The target is large ribosomal subunit protein eL30 from the TACK group.

Target sequence: MSSEVESELYLASKSGKVILGAKKVIRQLKSGNNPKLVVLASNIPEELRMELEYLSKLAGVPIYKYPGKSLDLGRAFKRPFFVSAAAIMEEGESRIIDVLRKLEESR

Starting nanobody, numbered sequentially along the chain: EVQLVESGGGVVQPGRSLRLSCAASGFTFSDYNMHWVRQAPGKGLEWIGNIDTGGSTSYNPSLKSLVTISRDDSTNTLYLQMNSLRAEDTAIYYCARENQVLLTPEYWGKGTLVTVSS

Predicted starting complex, target first:
């Protein structure tokens, strides 16, 4: 289940468009170029989390709190750096949003 | 089935206050964060604020001084208090249950119309 989410996140980065980095995602939201999904690592610094949640709510952008830490999220994107937040701008072939909705339905 | 029913809307004069209610059923209300959202005629959706399961609130800064969100878990009811109403507050007001995975307001009521007119 978590590996399906991670696979779909990576697929979005390969076949679509993903922005990596909390400050970069904040810039996207402030510019009005709204993501399809914002993803937050579990250990994102509180100040960044609060700003991202606030901006995403104002823009009507869904937020997924990824259960892994920023190291794990970086690994999910197959990148050699920590990722505290990411934005799916274009899903491409990824079904990430559908997968996340199914996850909520199964709870 | 999940149901959210807003009430308390109507025609009100500028400067007055109004309290909207949202009756929830079909789910464990106390387990969910809840939102208020509005849509003025011809406009997009505008987020008003939310209240989490612990009662902590967060508001759209443009509305923060004018609105208060509260919840009563014993009666499964969400409230929106609006003060000093203006013509631009004319809108359909919706309550919504937050999706626990996507953290977005997704399960919406039918809304209640508030018209601020002299």
């Amino acid at each position: 289940m978590s590996s399906e989410v991670e696979s779909e996140l990576y697929l979005a980065s390969k076949s679509g468009k993903v922005i990596l980095g909390a400050k970069k995602v904040i810039r996207q939201l402030k510019s009005g170029n709204n993501p399809k999904l914002v993803v937050l690592a579990s250990n994102i610094p509180e100040e960044l989390r609060m700003e991202l949640e606030y901006l995403s709510k104002l823009a009507g952008v869904p937020i997924y709190k990824y259960p892994g830490k920023s190291l794990d999220l970086g690994r999910a994107f197959k990148r050699p750096f920590f990722v505290s937040a990411a934005a799916i701008m274009e899903e491409g072939e990824s079904r990430i949003i559908d997968v996340l909705r199914k996850l909520e339905e199964s709870r | 089935e999940v149901q959210l029913v807003e009430s308390g809307g109507g025609v009100v004069q500028p400067g007055r206050s109004l309290r909207l209610s949202c009756a929830a059923s079909g789910f464990t209300f106390s387990d969910y964060n809840m939102h208020w959202v509005r849509q003025a005629p011809g406009k997009g959706l505008e987020w008003i604020g939310n209240i989490d399961t612990g009662g902590s609130t967060s508001y759209n800064p443009s509305l923060k001084s004018l609105v208060t969100i509260s919840r009563d878990d014993s009666t499964n009811t969400l409230y929106l208090q609006m003060n000093s109403l203006r013509a631009e507050d004319t809108a359909i007001y919706y309550c919504a249950r937050e999706n626990q995975v996507l953290l977005t307001p997704e399960y919406w009521g039918k809304g209640t119309l508030v018209t601020v007119s002299s």

Every structure and every verdict on whether an edit helps, harms or preserves binding is computed rather than measured.

Weaker or stronger: the binder with Gln100 to Asn in its CDR3 loop?

Result: Neither, by prediction. The binder's Gln100 makes a backbone hydrogen bond to target Arg107, whereas the shorter Asn only grazes target Glu104 and Arg107. The binder's Val101 gains contact with that arginine, which may compensate. The starting design remains the parent, the best design so far, from which each mutant is made.

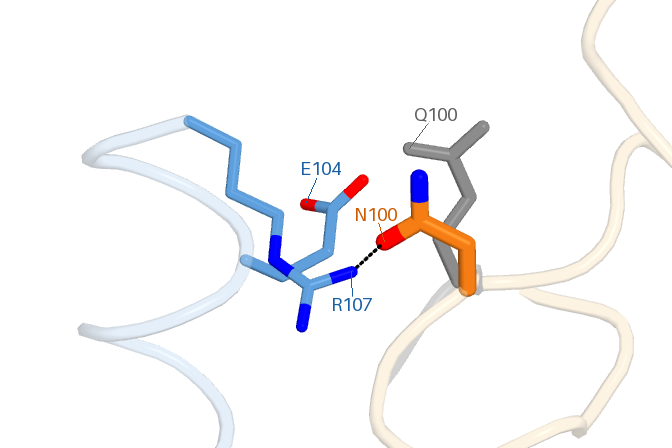
Gln100 to Asn, with the old side chain gray, the new one orange, and target Glu104 and Arg107 blue. Each close-up shows one of several predicted models, with close polar atoms joined by dashes; the description keeps to bonds found in a majority of the models.

Is there any binding penalty from Gln100 to Tyr together with Thr104 to Leu in CDR3?

Result: Yes, a predicted penalty. In the parent, Gln100 bonds to target Arg107 and Thr104 rests against target Pro62. The mutant cannot be placed reliably on the target, so its contacts are unknown and neither larger side chain can be blamed individually.

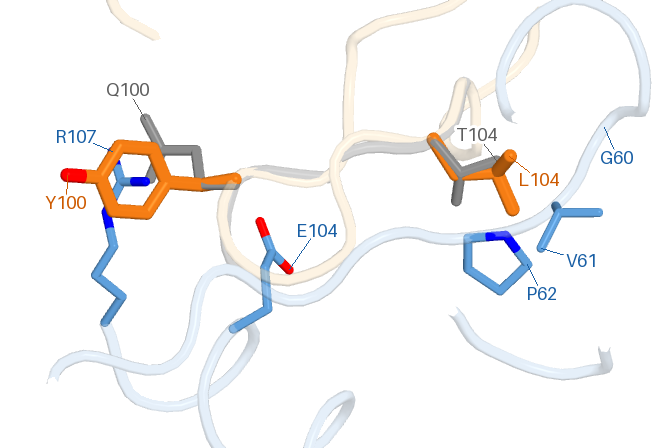
Gln100 to Tyr and Thr104 to Leu, with target Gly60, Val61, Pro62, Glu104 and Arg107.

After Thr28 to Arg in CDR1, does the binder bind the target more or less avidly?

Result: Apparently neither; modelled binding looks unchanged. Neither residue keeps a steady contact with the target, so the added positive charge seems to find no partner. The edit is not kept.

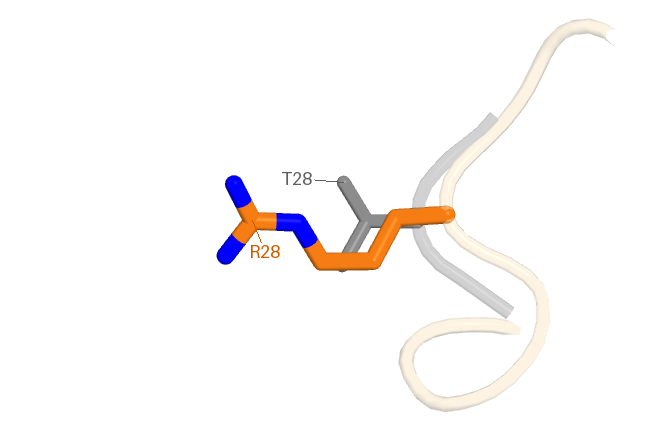
Thr28 to Arg, with no target residue near enough to be drawn.

How is the thermodynamic favourability of binding affected by Asn99 to Gly in CDR3?

Result: It is predicted to go up, and this mutant becomes the parent. The binder's Asn99 lies against target Glu104, which Gly hardly reaches, but binder Gln100 and Val101 both gain backbone hydrogen bonds to that glutamate. Binder Leu102 picks up target Tyr64 while losing its contact with target Pro62 and its backbone bond with Ile63. Glycine allows unusual backbone angles, which may let the loop settle more comfortably.

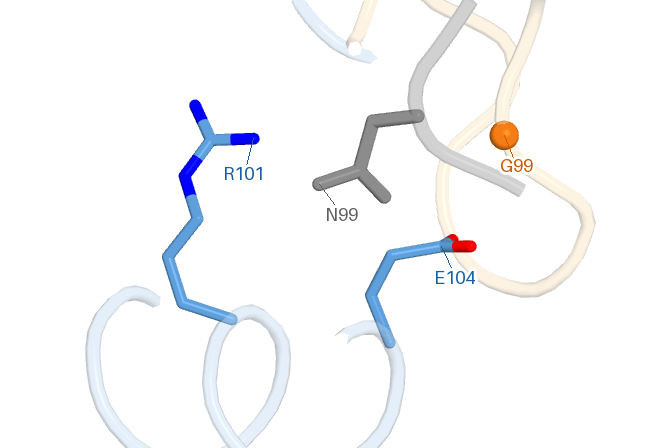
Asn99 to Gly, with target Arg101 and Glu104.

Does Leu102 to Ile in CDR3 compromise binding?

Result: Yes, predicted binding is compromised. The binder's Leu102 sits against target Tyr64, Leu100 and Arg101. Ile exchanges Tyr64 for target Pro62 and keeps the backbone hydrogen bond to target Glu104. The two side chains are the same size, but Ile branches nearer the backbone, a shape that may suit this loop arrangement less well.

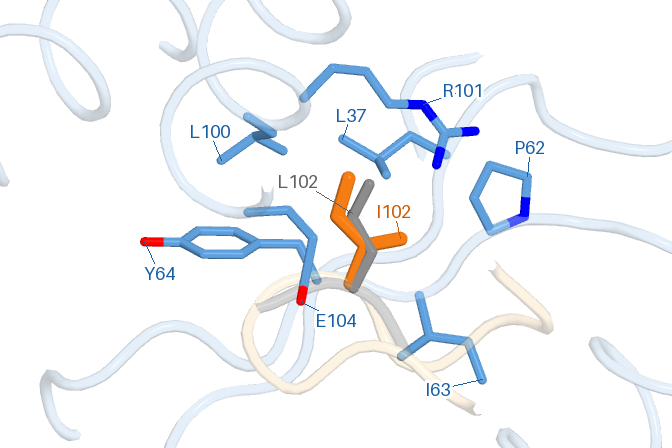
Leu102 to Ile, with target residues including Pro62, Tyr64, Leu100, Arg101 and Glu104.

Weaker or stronger: the binder with Thr104 to Asn in CDR3?

Result: Much weaker, by prediction. The binder's Thr104 leans on target Pro62, and with Asn there is no dependable model of the complex. Both residues are polar, but Thr also offers a methyl group, which may suit the nonpolar proline ring.

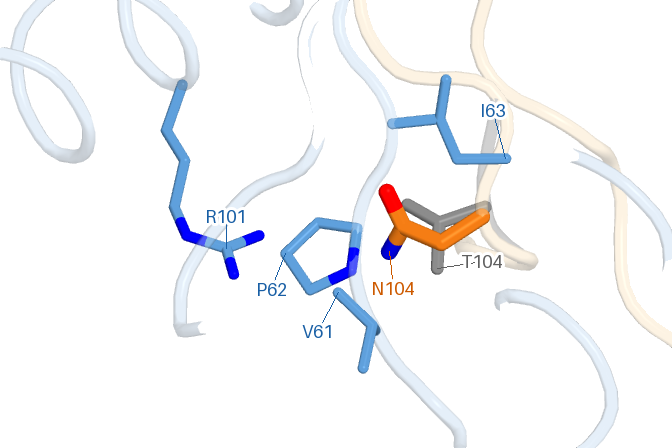
Thr104 to Asn, with target Val61, Pro62, Ile63 and Arg101.

Any binding penalty from combining Gln100 to Asn with Leu102 to Ile?

Result: Yes, a penalty is expected. The binder's Asn100 preserves the contacts with target Glu104 and Arg107, while Ile102 gives up target Tyr64 and Arg101 for Pro62. New contacts elsewhere, including a salt bridge from binder Arg97 to target Glu104, do not rescue the mutant. Ile102 is the likelier cause, since it also hurts alone.

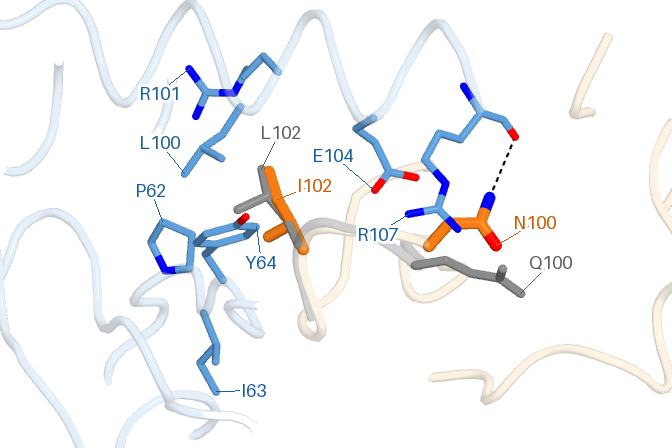
Gln100 to Asn and Leu102 to Ile, with target residues including Pro62, Tyr64, Arg101, Glu104 and Arg107.

After Leu102 to Ile and Pro105 to Phe in CDR3, does the binder hold the target more or less avidly?

Result: Far less avidly, the prediction suggests. In the parent, Leu102 touches target Tyr64, Leu100 and Arg101, while Pro105 has no lasting contact. The mutant's position on the target is too uncertain to show what either replacement does.

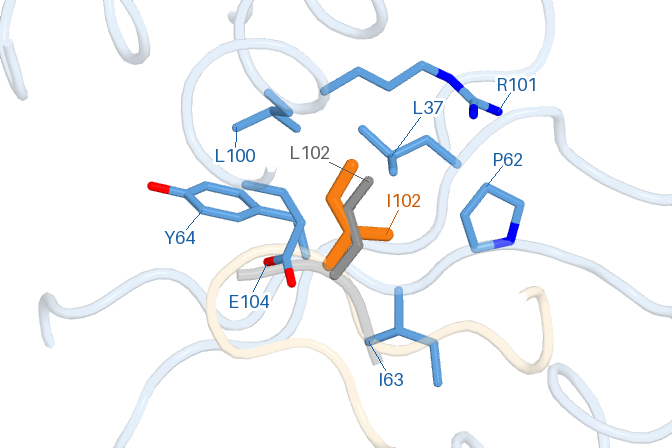
Leu102 to Ile, with target residues including Pro62, Ile63, Tyr64, Leu100 and Arg101.

How does Pro105 to Phe alone affect the thermodynamic favourability of binding?

Result: It goes down sharply in the prediction. Again no trustworthy placement emerges, so this edit is damaging even without Ile102. Because the binder's Pro105 has no steady target contact to lose, its value may lie in shaping the loop, as the proline ring restricts the backbone. The bulky Phe may also be hard to accommodate.

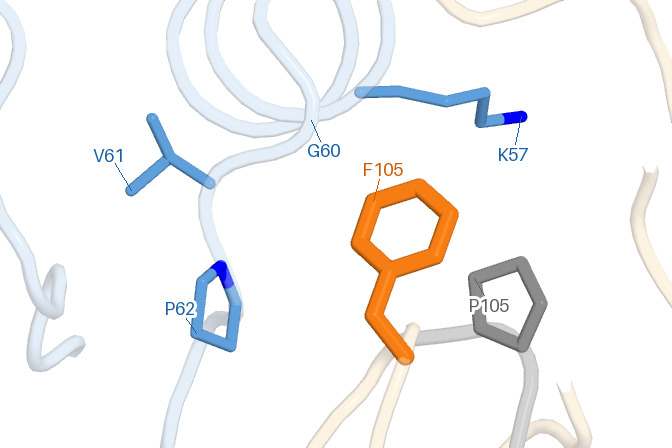
Pro105 to Phe, with target Lys57, Gly60, Val61 and Pro62.

Can you tell whether Val101 to Ile with Leu103 to Val, both in the binder's CDR3, compromises binding?

Result: Yes, computed binding is compromised. Ile101 meets the same target residues as Val, namely Tyr64, Leu103, Glu104 and Arg107. Binder Val103 keeps the backbone bond with target Ile63 and the packing against Ile63 and Lys65. Only a framework contact, binder Pro61 with target Leu58, disappears, so the contacts do little to explain the decline.

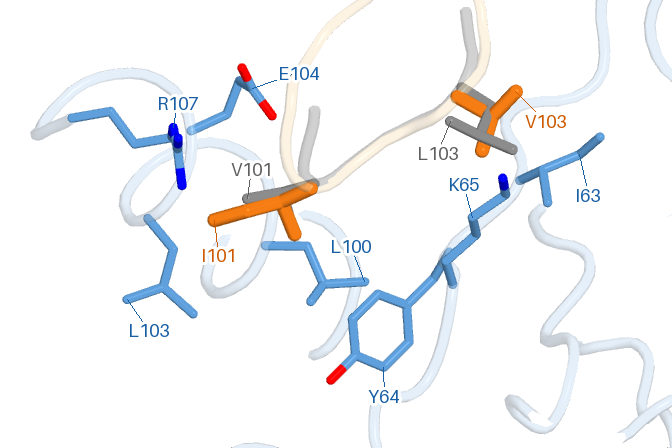
Val101 to Ile and Leu103 to Val, with target residues including Ile63, Tyr64, Lys65, Leu103 and Glu104.

Weaker or stronger: the binder with Tyr32 to Phe in CDR1?

Result: Neither, as modelled. The edit removes a hydroxyl from a ring that has no stable target contact in either form. Binder Gln100 stops resting on target Arg107, at no apparent cost, and the parent stays as it is.

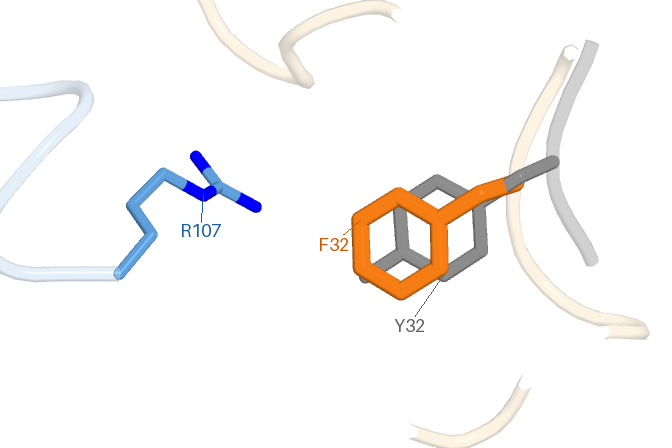
Tyr32 to Phe, with target Arg107.

Any binding penalty from Gln100 to Asn alone, now that the parent carries Gly99?

Result: None is predicted, and no bonus either. Asn keeps the backbone hydrogen bond to target Glu104 but loses touch with target Arg107, which again looks dispensable. This supports blaming Ile102 when the two edits are paired. The parent keeps Gln100.

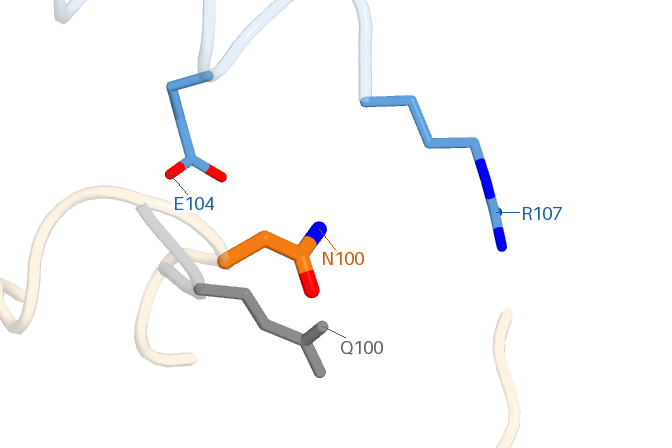
Gln100 to Asn, with target Glu104 and Arg107.

After Asp52 to Trp and Ser58 to Asp in CDR2, does the binder bind more or less avidly?

Result: Less avidly, according to the prediction. Neither original residue engages the target steadily. The new Trp only brushes target Glu53 and Lys57, and the new Asp skims Lys57 without forming a salt bridge. Such glancing contacts may not repay the change in bulk and charge placement, though the two edits cannot be separated here.

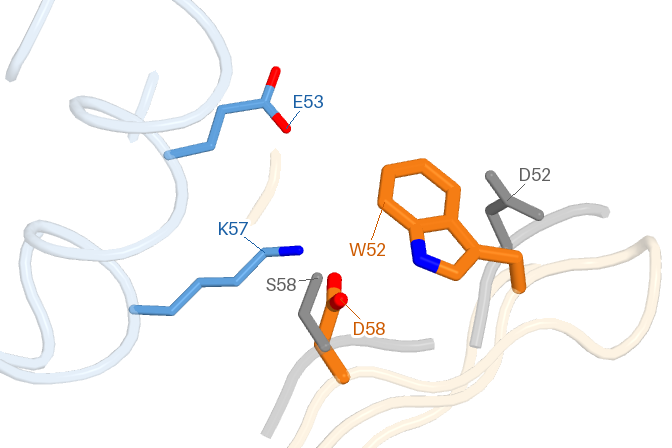
Asp52 to Trp and Ser58 to Asp, with target Glu53 and Lys57.

How is the thermodynamic favourability of binding affected by Leu103 to Met in the binder?

Result: It is computed to go down. Met retains the backbone bond with target Ile63, still lies against Ile63 and Lys65, and even reaches target Glu53. The contacts therefore do not explain the loss, although a more flexible side chain may cost more to hold in place.

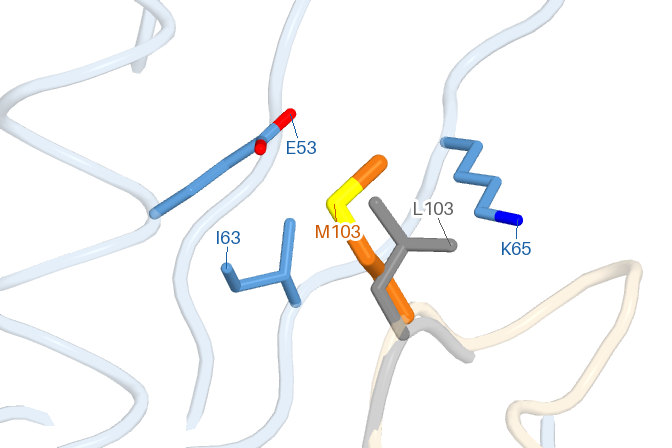
Leu103 to Met, with target Glu53, Ile63 and Lys65.

Does Val101 to His in CDR3 compromise binding?

Result: Yes, predicted binding suffers badly. His still touches target Tyr64 and Leu103, keeps the backbone bond to target Glu104 and adds one with target Lys65. However, it loses Val's packing against target Glu104 and Arg107. Binder Gln100 also lets go of target Arg107, and binder Leu102 of target Arg101. A larger, polar ring probably fits poorly on this partly hydrophobic patch.

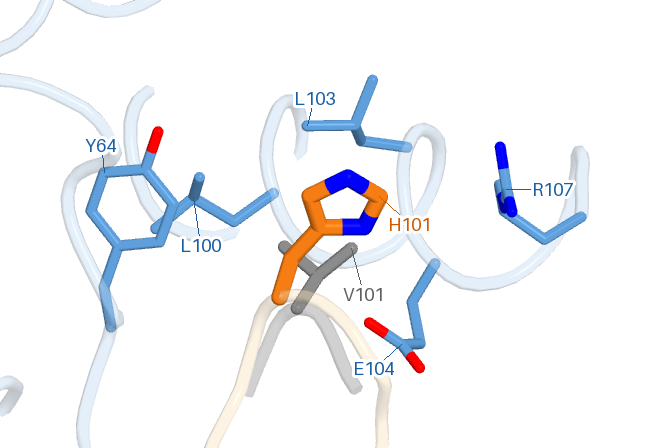
Val101 to His, with target Tyr64, Leu100, Leu103, Glu104 and Arg107.

Weaker or stronger: the binder with Glu98 to Asp in CDR3?

Result: Weaker, by prediction. The binder's Glu98 forms a salt bridge with target Lys57. Asp has the same charge but makes no steady contact, presumably because it is one carbon shorter. Binder Leu102 also loses target Tyr64.

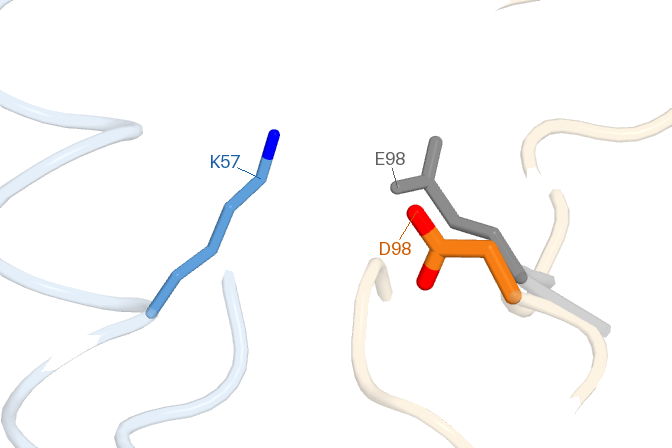
Glu98 to Asp, with target Lys57.

Any binding penalty from Leu102 to Ile together with Glu106 to Gly in CDR3?

Result: None; it is a large predicted bonus, and this mutant becomes the parent. The salt bridge from binder Glu106 to target Arg101 dwindles to a faint touch, and the binder shifts on the target. Where Leu102 lies against target Tyr64, Leu100 and Arg101, Ile102 instead meets target Glu53, Lys57 and Ile63, pairing backbones with Ile63.

Target Lys65 gains a salt bridge with binder Glu98 and backbone hydrogen bonds with binder Gly99 and Gln100. Meanwhile, binder His35, Trp47 and Pro61 lose contact with target Lys57, Tyr54 and Leu58, respectively. Since Ile102 alone is unfavourable, Gly106 appears necessary for the gain, perhaps by freeing the loop to realign. It is never tried alone, so whether Ile102 helps is unknown.

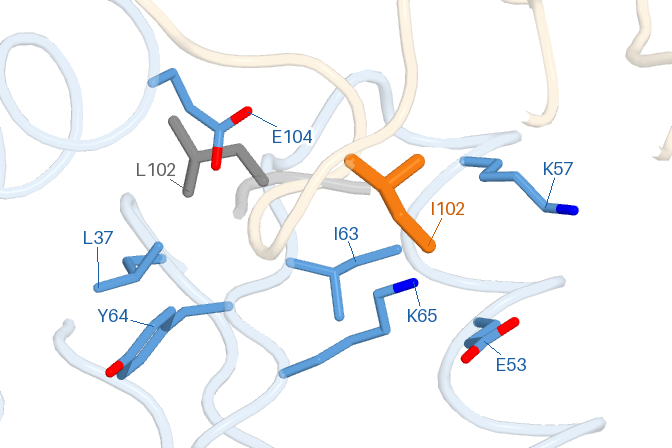
Leu102 to Ile, with target residues including Glu53, Lys57, Ile63, Tyr64 and Lys65.

The best design overall carries Asn99 to Gly, Leu102 to Ile and Glu106 to Gly, and is predicted to bind far better than the starting nanobody, with a confidently modelled interface.

Final sequence: EVQLVESGGGVVQPGRSLRLSCAASGFTFSDYNMHWVRQAPGKGLEWIGNIDTGGSTSYNPSLKSLVTISRDDSTNTLYLQMNSLRAEDTAIYYCAREGQVILTPGYWGKGTLVTVSS

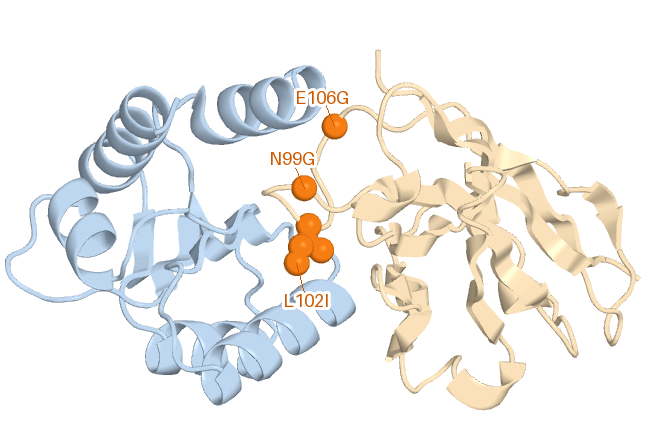
The whole final complex, with the target pale blue, the binder pale orange and the side chains that differ from the start as orange spheres.

The predictions favor a binder whose CDR3 runs along the target strand from Ile63 to Lys65 while touching the helix that bears Leu100 to Glu104. Backbone hydrogen bonds carry much of this interface: binder Gly99 and Gln100 to target Lys65, binder Ile102 to target Ile63, and binder Gln100 and Val101 to target Glu104. Both improvements include a new glycine, at 99 or 106, suggesting that freedom at the loop's flanks helps.

Among the binder's side chains, the predictions favor the reach of Glu at 98, which ends up paired with target Lys65, and a compact hydrophobic Val at 101, against target Tyr64 and Leu100. They favor an aliphatic residue at 102, with Ile succeeding only alongside Gly106, followed by Leu103, Thr104 and Pro105. Those three were tested before the shift and finish against target Gly60, Arg101 and Glu104, and Pro62 and Ile97, respectively. Binder position 100 accepts Gln or Asn in the earlier arrangement. In the framework, Trp47, Asn60 and Pro61 cover target Tyr54, Lys57 and Leu58, though no alternatives are tried there.

The binder edits to avoid, on these predictions, are above all His at 101, Asn at 104 and Phe at 105, then Asp at 98 and Met at 103. The pairs Tyr100 with Leu104, Ile101 with Val103, and Trp52 with Asp58 also fare worse, while the CDR1 edits bring nothing.